A nanobody against ureidoglycolate lyase

The binder covers a patch of beta strands and neighbouring loops on ureidoglycolate lyase, an enzyme from Gammaproteobacteria. The surface mixes aromatic and aliphatic side chains with polar and acidic ones.

Target sequence: MEGENGAVGLSIFHNLLPTLMPFKIEMLERHPLGSQSFVPLARQKILIVVALPLDQQHPHEQQISAFISNGQQSIIYHQGVWHHPLITLEANSDFLVIDRIGEGQNCDIYMLSQPVLVVEPCV

The binder is a nanobody of 117 residues, with the starting sequence: QVQLVESGGGLVQAGGSLRLSCAASGIISRLLYMAWYRQDPGKQRALVARIYRADVAKYDDSVKGRFTISRDNAKNTVHLQMNSLKPEDTAVYYCNAANGPNLEEYWGQGTQVTVSS

Predicted complex (target, then binder):
């Protein structure tokens, strides 16, 4: 049975508590059927973790990059980009999320062979 | 919004088995993960098993090979099959679901599991 075609969804992600550093990354996800955007509603910063692909099915575990947004930028994960789910660094953070809603397999999850520890850069 | 109700707890002798179930109101396939935690009196809840929306599972080392987490999106349920139970598995078990780390979380009321020696 075929389901509905994909549509644009709008939602608010709210997070009460900040993520404390250092933070252990244990998995990555991707959305093969559409892009995903995060728009901070009050200039909140987020930790962004992405990985280059190893092949068509797997991220490259040695090519993981992390950075902290400046709070004035929206973030777009292009279709199929390996990334970590939203990580917020400030309490009471709200983000507008724009992504695909619809039937189909729109989430792949990859468990890292070894967890990766993200540490805040020294000042 | 997701609401979670646990069932299947009870008293069992060491070496026995129990199957916990968690019924969710809502579409659990949109969550990043569902999980089972357990709590001893006076301690913080500890992760037992977690299953991500692509049916990828993670287990605490103390339960690997004995416990299996599974989900049925059509029935909006998640299960924890607990085999080879030990007295140290005695705890209140909580169903948990989340959209992501430190994002909206949902908790059940807990179900008691007691393993007699």
């Amino acid at each position: 049975m075929e389901g509905e075609n994909g549509a644009v969804g709008l939602s608010i992600f709210h997070n009460l508590l900040p993520t404390l550093m250092p933070f252990k990354i244990e998995m990555l996800e991707r959305h093969p059927l559409g892009s995903q955007s995060f728009v901070p509603l009050a200039r909140q910063k987020i930790l962004i973790v992405v990985a280059l692909p190893l092949d068509q099915q797997h991220p490259h575990e040695q090519q993981i990059s992390a950075f902290i947004s400046n709070g004035q930028q929206s973030i777009i994960y292009h279709q199929g980009v390996w990334h970590h789910p939203l990580i917020t660094l400030e309490a009471n953070s709200d983000f507008l999320v724009i992504d695909r809603i619809g039937e189909g397999q729109n989430c792949d999850i990859y468990m890292l062979s070894q967890p990766v520890l993200v540490v805040e850069p020294c000042v | 919004q997701v609401q979670l109700v646990e069932s299947g707890g009870g008293l069992v002798q060491a070496g026995g088995s129990l199957r916990l179930s968690c019924a969710a109101s809502g579409i659990i396939s949109r969550l990043l993960y569902m999980a089972w935690y357990r709590q001893d009196p006076g301690k913080q809840r500890a992760l037992v098993a977690r299953i991500y929306r692509a049916d990828v599972a993670k287990y605490d080392d103390s339960v690997k090979g004995r416990f299996t987490i599974s989900r049925d999106n059509a029935k909006n349920t998640v299960h924890l099959q607990m085999n080879s139970l030990k007295p140290e598995d005695t705890a209140v078990y909580y169903c948990n679901a989340a959209n992501g780390p430190n994002l909206e979380e949902y908790w059940g009321q807990g179900t008691q599991v007691t393993v007699s020696s």

Residues are numbered sequentially along each chain, without an antibody numbering scheme. Every structure and effect here comes from comparing computed models, and none is measured. Each round alters the parent, meaning the best design so far, and is judged against it.

Round 1. Is binding to the target worse or better with p.Leu32Thr?

Prediction: Worse. In the parent, Leu32 of the binder's CDR1 loop rests against the target's Pro85. The variant cannot be placed reliably, so its contacts are unknown. A shorter, more polar threonine may cover the proline ring less well.

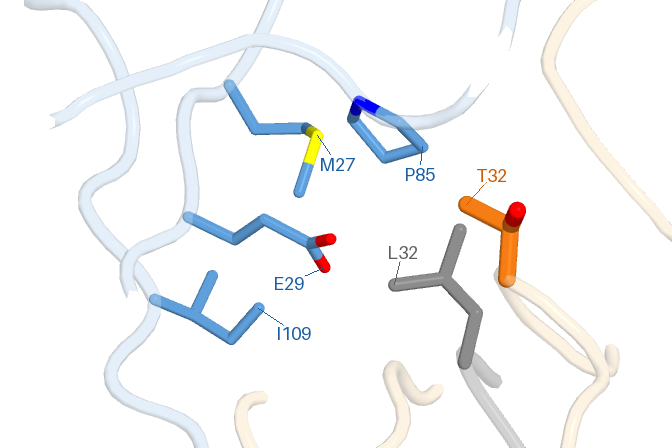
The p.Leu32Thr replacement near target Met27, Glu29, Pro85 and Ile109, with the old side chain gray, the new one orange and target residues blue. Throughout, dashed lines are the polar contacts of just the one model drawn; the discussion ignores those that don't recur across predictions.

Round 2. If we introduce p.Val56Thr, should we expect the binder to improve?

Prediction: No, expect no meaningful change. Val56 in CDR2 lies against the target's Ile109 and Met111, and threonine does too, probably because it has nearly the same branched shape. The binder's Asn99 also settles against target Phe13, without evident benefit. The parent stays.

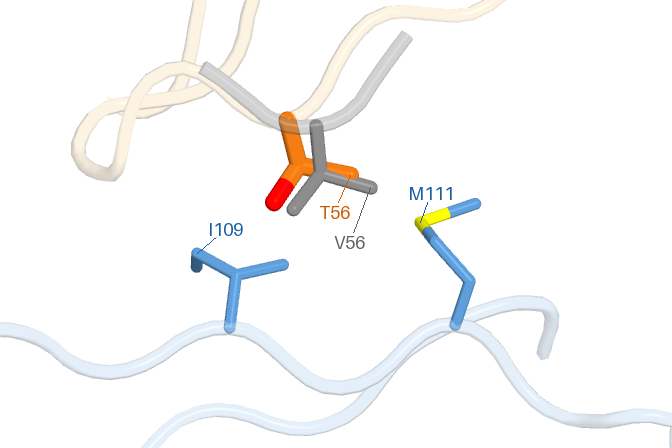
The p.Val56Thr replacement with target Ile109 and Met111.

Round 3. Suppose we are considering ordering a variant with p.Tyr52Leu and p.Asn99Ser. Would it bind better or worse than the parent?

Prediction: Far worse; binding drops sharply. Tyr52 in CDR2 spreads across the target's Met27, Ile109 and Met111, while Asn99 in CDR3 only grazes target Phe13. The variant has no dependable pose. Losing the broad ring over that hydrophobic patch is a plausible cause, though the replacements cannot be judged separately.

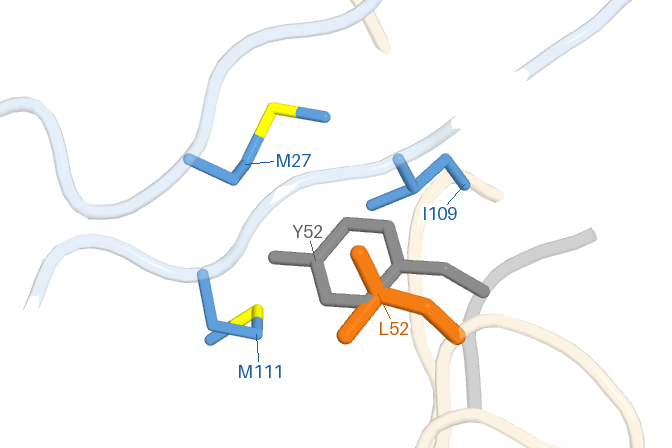
The p.Tyr52Leu replacement with target Met27, Ile109 and Met111.

Round 4. What binding outcome is expected from p.Tyr52Gly with p.Lys58Tyr, relative to the parent?

Prediction: Likely to be greatly impaired. Glycine leaves no side chain to cover the target's Met27, Ile109 and Met111. Tyrosine lacks the positive charge with which Lys58, also in CDR2, forms a salt bridge to target Glu26. Either loss could explain the decline, and the model finds no convincing placement.

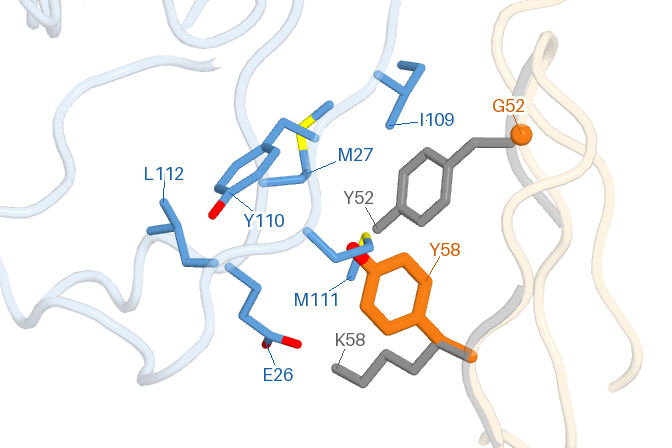
The p.Tyr52Gly and p.Lys58Tyr variant laid onto the parent's pose, with target residues including Glu26, Met27, Ile109 and Met111.

Round 5. Does combining p.Tyr52Ile and p.Ala54Ser help or hurt?

Prediction: It hurts. In the parent, Ala54 in CDR2 joins Tyr52 against the target's Ile109. Isoleucine is hydrophobic but cannot reproduce a flat ring, and serine adds a hydroxyl to a small side chain. With the pose uncertain and the replacements made together, neither can be singled out.

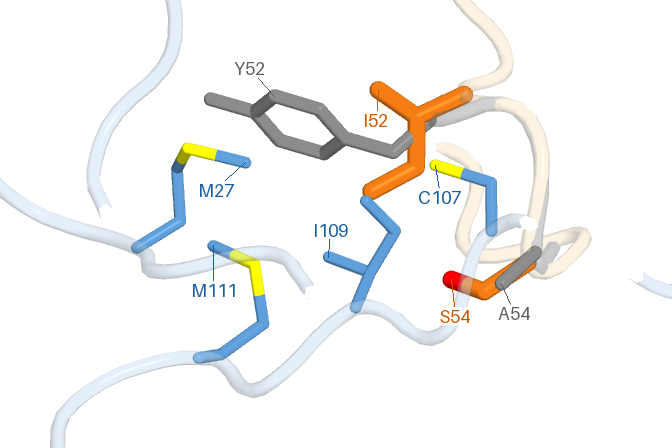
The p.Tyr52Ile and p.Ala54Ser replacements with target Met27, Cys107, Ile109 and Met111.

Round 6. Are p.Tyr52Asp and p.Leu103Tyr together expected to increase affinity for the target?

Prediction: No; a decrease is expected. Leu103 in CDR3 nestles against the target's Phe13, Asn15 and Leu86. Tyrosine brings a ring and a hydroxyl to that spot, while aspartate puts a charge where Tyr52 meets hydrophobic side chains. Burying either polar group could be costly, but there is no trustworthy pose in which to check.

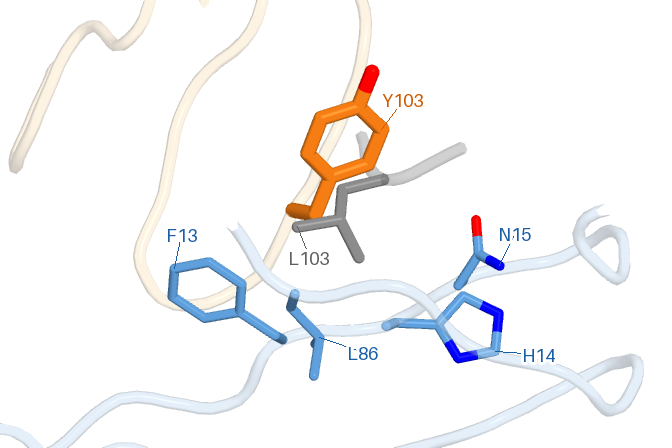
The p.Leu103Tyr replacement laid onto the parent's pose, with target Phe13, His14, Asn15 and Leu86.

Round 7. Is binding worse or better with p.Leu32Tyr?

Prediction: Worse. An aromatic ring takes over from the leucine touching target Pro85, and the binder's placement becomes unclear. Since the smaller threonine also fares poorly, this position may need something close to leucine in size and character.

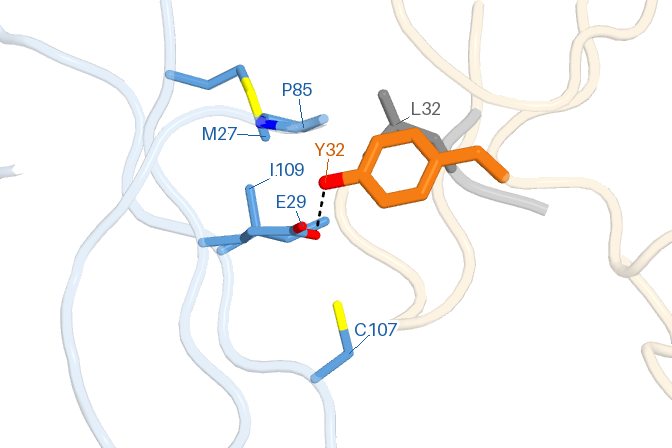
The p.Leu32Tyr replacement with target Met27, Glu29, Pro85, Cys107 and Ile109.

Round 8. If we introduce p.Arg30Trp and p.Asn99Leu, should we expect an improvement?

Prediction: No, expect a steep decline. In the parent, Arg30 in CDR1 just brushes the target's Ile101, and Asn99 is similarly marginal at target Phe13. Both become hydrophobic, and no reliable pose emerges. Such faint starting contacts do not explain so large a drop.

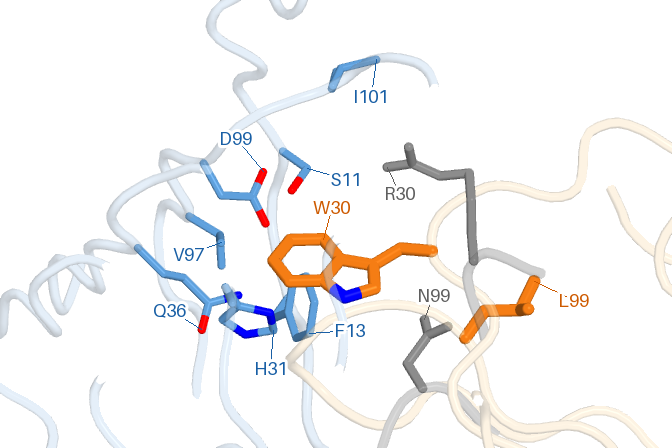
The p.Arg30Trp and p.Asn99Leu variant laid onto the parent's pose, with target residues including Ser11, Phe13, Asp99 and Ile101.

Round 9. Before ordering a variant with p.Tyr52Leu and p.Leu103Ile, should we expect better or worse binding?

Prediction: Worse; binding drops. The binder again gives up its ring over target Met27, Ile109 and Met111, and the side chain facing target Phe13, Asn15 and Leu86 now branches nearer the backbone. The new contacts are unresolved. Every variant lacking Tyr52 declines, which suggests that it matters, although each carries a second replacement.

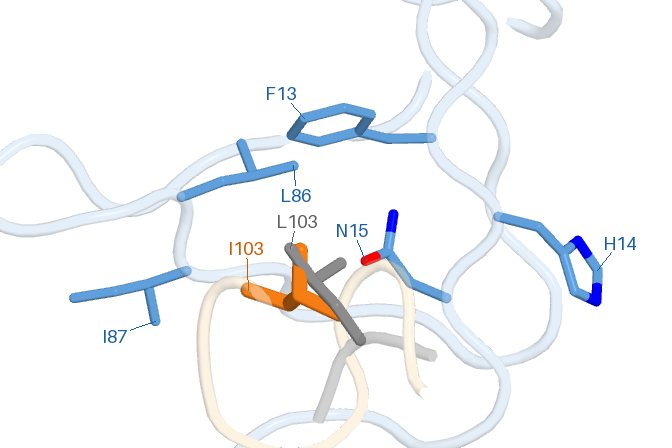
The p.Leu103Ile replacement with target Phe13, His14, Asn15, Leu86 and Ile87.

Round 10. How is p.Asn102Asp expected to compare with the parent?

Prediction: Likely comparable. Asn102 in CDR3 forms a hydrogen bond with the target's Thr19, whereas aspartate only skims target Thr19 and Phe23. That hydrogen bond therefore seems to contribute little. The starting design remains the parent.

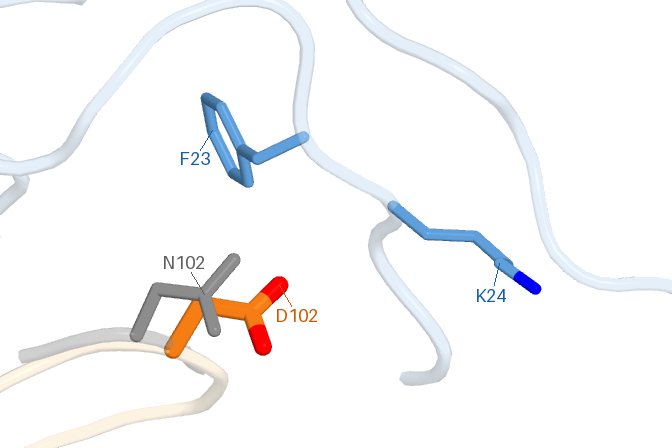
The p.Asn102Asp replacement, with the parent laid onto the new pose, near target Phe23 and Lys24.

Round 11. Does pairing p.Arg30Leu with p.Leu103Phe help or hurt?

Prediction: It hurts a great deal. The long, charged side chain near target Ile101 turns hydrophobic, and the leucine against target Phe13, Asn15 and Leu86 turns aromatic. The model cannot settle on a pose, and this round alone does not show which replacement is responsible.

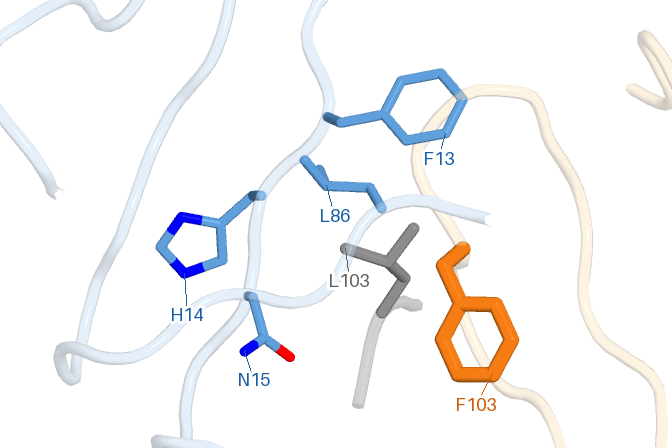
The p.Leu103Phe replacement laid onto the parent's pose, with target Phe13, His14, Asn15 and Leu86.

Round 12. Is p.Arg30Lys expected to increase affinity?

Prediction: No; essentially no change is expected. Arginine's light touch on target Ile101 gives way to lysine's light touch on target Ser11. Lysine keeps the positive charge that the tryptophan and leucine variants lack, so charge may matter here, perhaps because the target's Asp99 is nearby. The parent is retained.

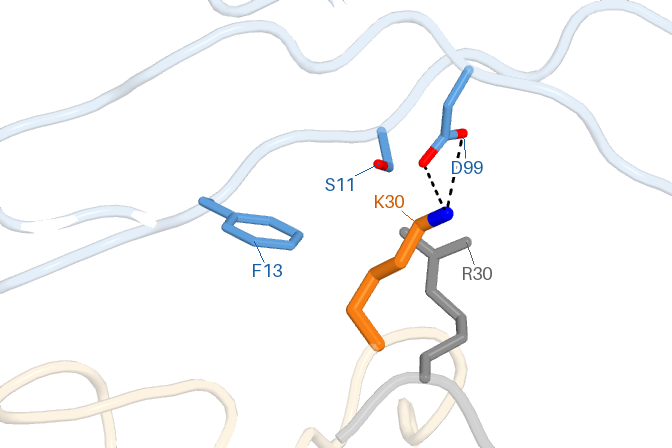
The p.Arg30Lys replacement, with the parent laid onto the new pose, near target Ser11, Phe13 and Asp99.

Round 13. Is binding worse or better with p.Leu103Phe alone?

Prediction: Better. Phenylalanine meets the same target residues as leucine, namely Phe13, Asn15 and Leu86, and its larger, flat surface probably fills the space more fully. This points to p.Arg30Leu as the likely problem in round 11. The replacement is carried forward, and this variant becomes the parent.

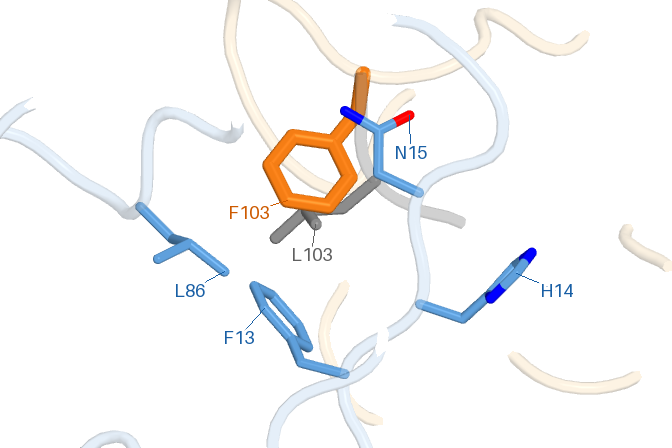
The p.Leu103Phe replacement with target Phe13, His14, Asn15 and Leu86.

Round 14. If we introduce p.Leu32Trp, should we expect the binder to improve?

Prediction: No, expect a large decline. Tryptophan keeps leucine's contact with target Pro85, reaches target Met27 and forms a hydrogen bond with target Glu29. The binder's Asn102 also gains a hydrogen bond to the backbone of target Pro18.

However, the binder's Arg53 loses its salt bridge to Glu29 and its contact with target Cys107, and Tyr52 parts from target Met111. The bulky ring appears to make its own contacts at the expense of CDR2. The parent keeps Leu32.

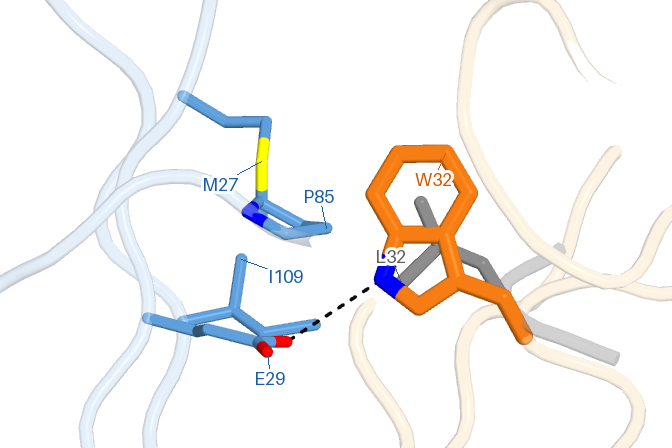
The p.Leu32Trp replacement with target Met27, Glu29, Pro85 and Ile109.

Round 15. Suppose we are weighing an order for p.Arg30Gln with p.Lys58Asn. Would binding be better or worse than the parent's?

Prediction: Much worse; binding falls sharply. In the current parent, Arg30 is closely engaged with the target, forming a hydrogen bond to Ser11, lying against Phe13 and Val97, and making a salt bridge with Asp99. Lys58 still pairs with target Glu26. Neutral amides cannot form salt bridges, which may explain the decline, but the variant's pose is unreliable and the blame cannot be divided.

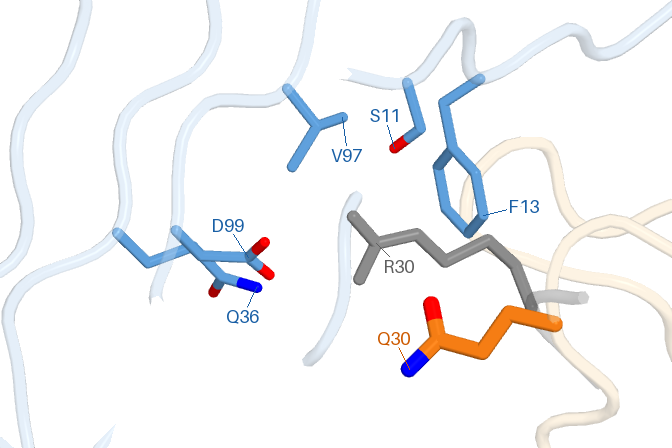
The p.Arg30Gln replacement laid onto the parent's pose, with target Ser11, Phe13, Gln36, Val97 and Asp99.

Round 16. What outcome is expected from p.Ala54Ser with p.Asn102Thr, relative to the parent?

Prediction: Likely to be greatly improved. Serine keeps alanine's contact with target Ile109. In the parent, Asn102 touches target Thr19 and Phe23, with a hydrogen bond to Thr19 and another from its backbone to target Asn15. The pose now shifts, and Thr102 sits among the target's Phe13, Phe38, Leu86 and Phe95 while forming a hydrogen bond with Asn15. Threonine's methyl and hydroxyl groups plausibly suit this hydrophobic hollow with a polar edge.

Elsewhere, the binder's Pro101 gains target Phe13 and Phe38, and its Arg50 forms a salt bridge with target Glu26. In exchange, Leu32 leaves target Pro85, Val56 leaves target Ile109, and Arg53 loses its salt bridge to target Glu29. Neither replacement is tested alone, so the credit belongs to the pair, and both are kept.

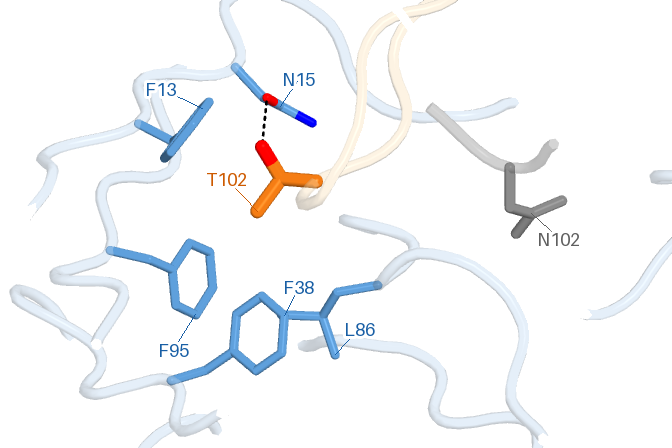
The p.Asn102Thr replacement, with the parent laid onto the new pose, among target Phe13, Asn15, Phe38, Leu86 and Phe95.

The best design overall carries p.Ala54Ser, p.Asn102Thr and p.Leu103Phe. It is predicted to bind far better than the starting design, with moderate confidence in the modelled interface.

Final sequence: QVQLVESGGGLVQAGGSLRLSCAASGIISRLLYMAWYRQDPGKQRALVARIYRSDVAKYDDSVKGRFTISRDNAKNTVHLQMNSLKPEDTAVYYCNAANGPTFEEYWGQGTQVTVSS

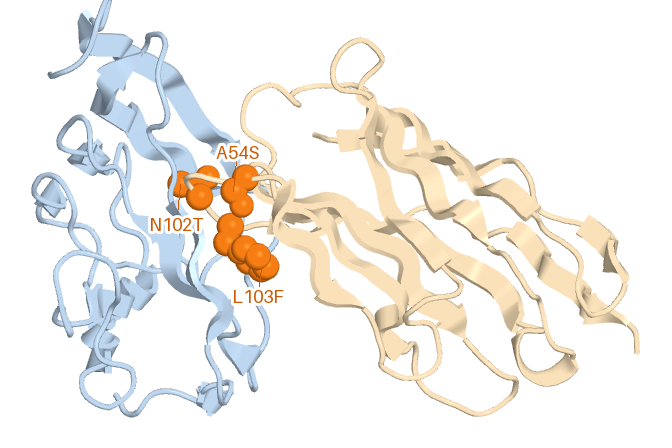
The whole final complex, with the target pale blue, the binder pale orange and side chains that differ from the start shown as orange spheres.

For this target, the predictions favor a CDR3 that covers the hydrophobic surface around target Phe13, Phe38, Leu86 and Phe95, as Pro101 and the compact Thr102 do. They favor phenylalanine at binder position 103, which in the final pose lies against target Phe23 and His84 and makes backbone hydrogen bonds with target Asn15 and Leu86. The binder's Glu104 adds hydrogen bonds to the backbone of target Leu16 and Leu17.

In CDR2, the predictions favor keeping the ring of Tyr52 over target Met27, Ile109 and Met111, flanked by small residues: serine at 54, as paired with Thr102, and valine or threonine at 56. Positive side chains suit the target's acidic residues, with binder position 30 facing Asp99 and positions 50 and 58 facing Glu26. Leucine, finally resting on target Met27, is the preferred residue tried at binder position 32, where threonine and bulky aromatics are best avoided. The predictions also discourage removing Tyr52 or the charges at 30 and 58, though that evidence comes from paired replacements.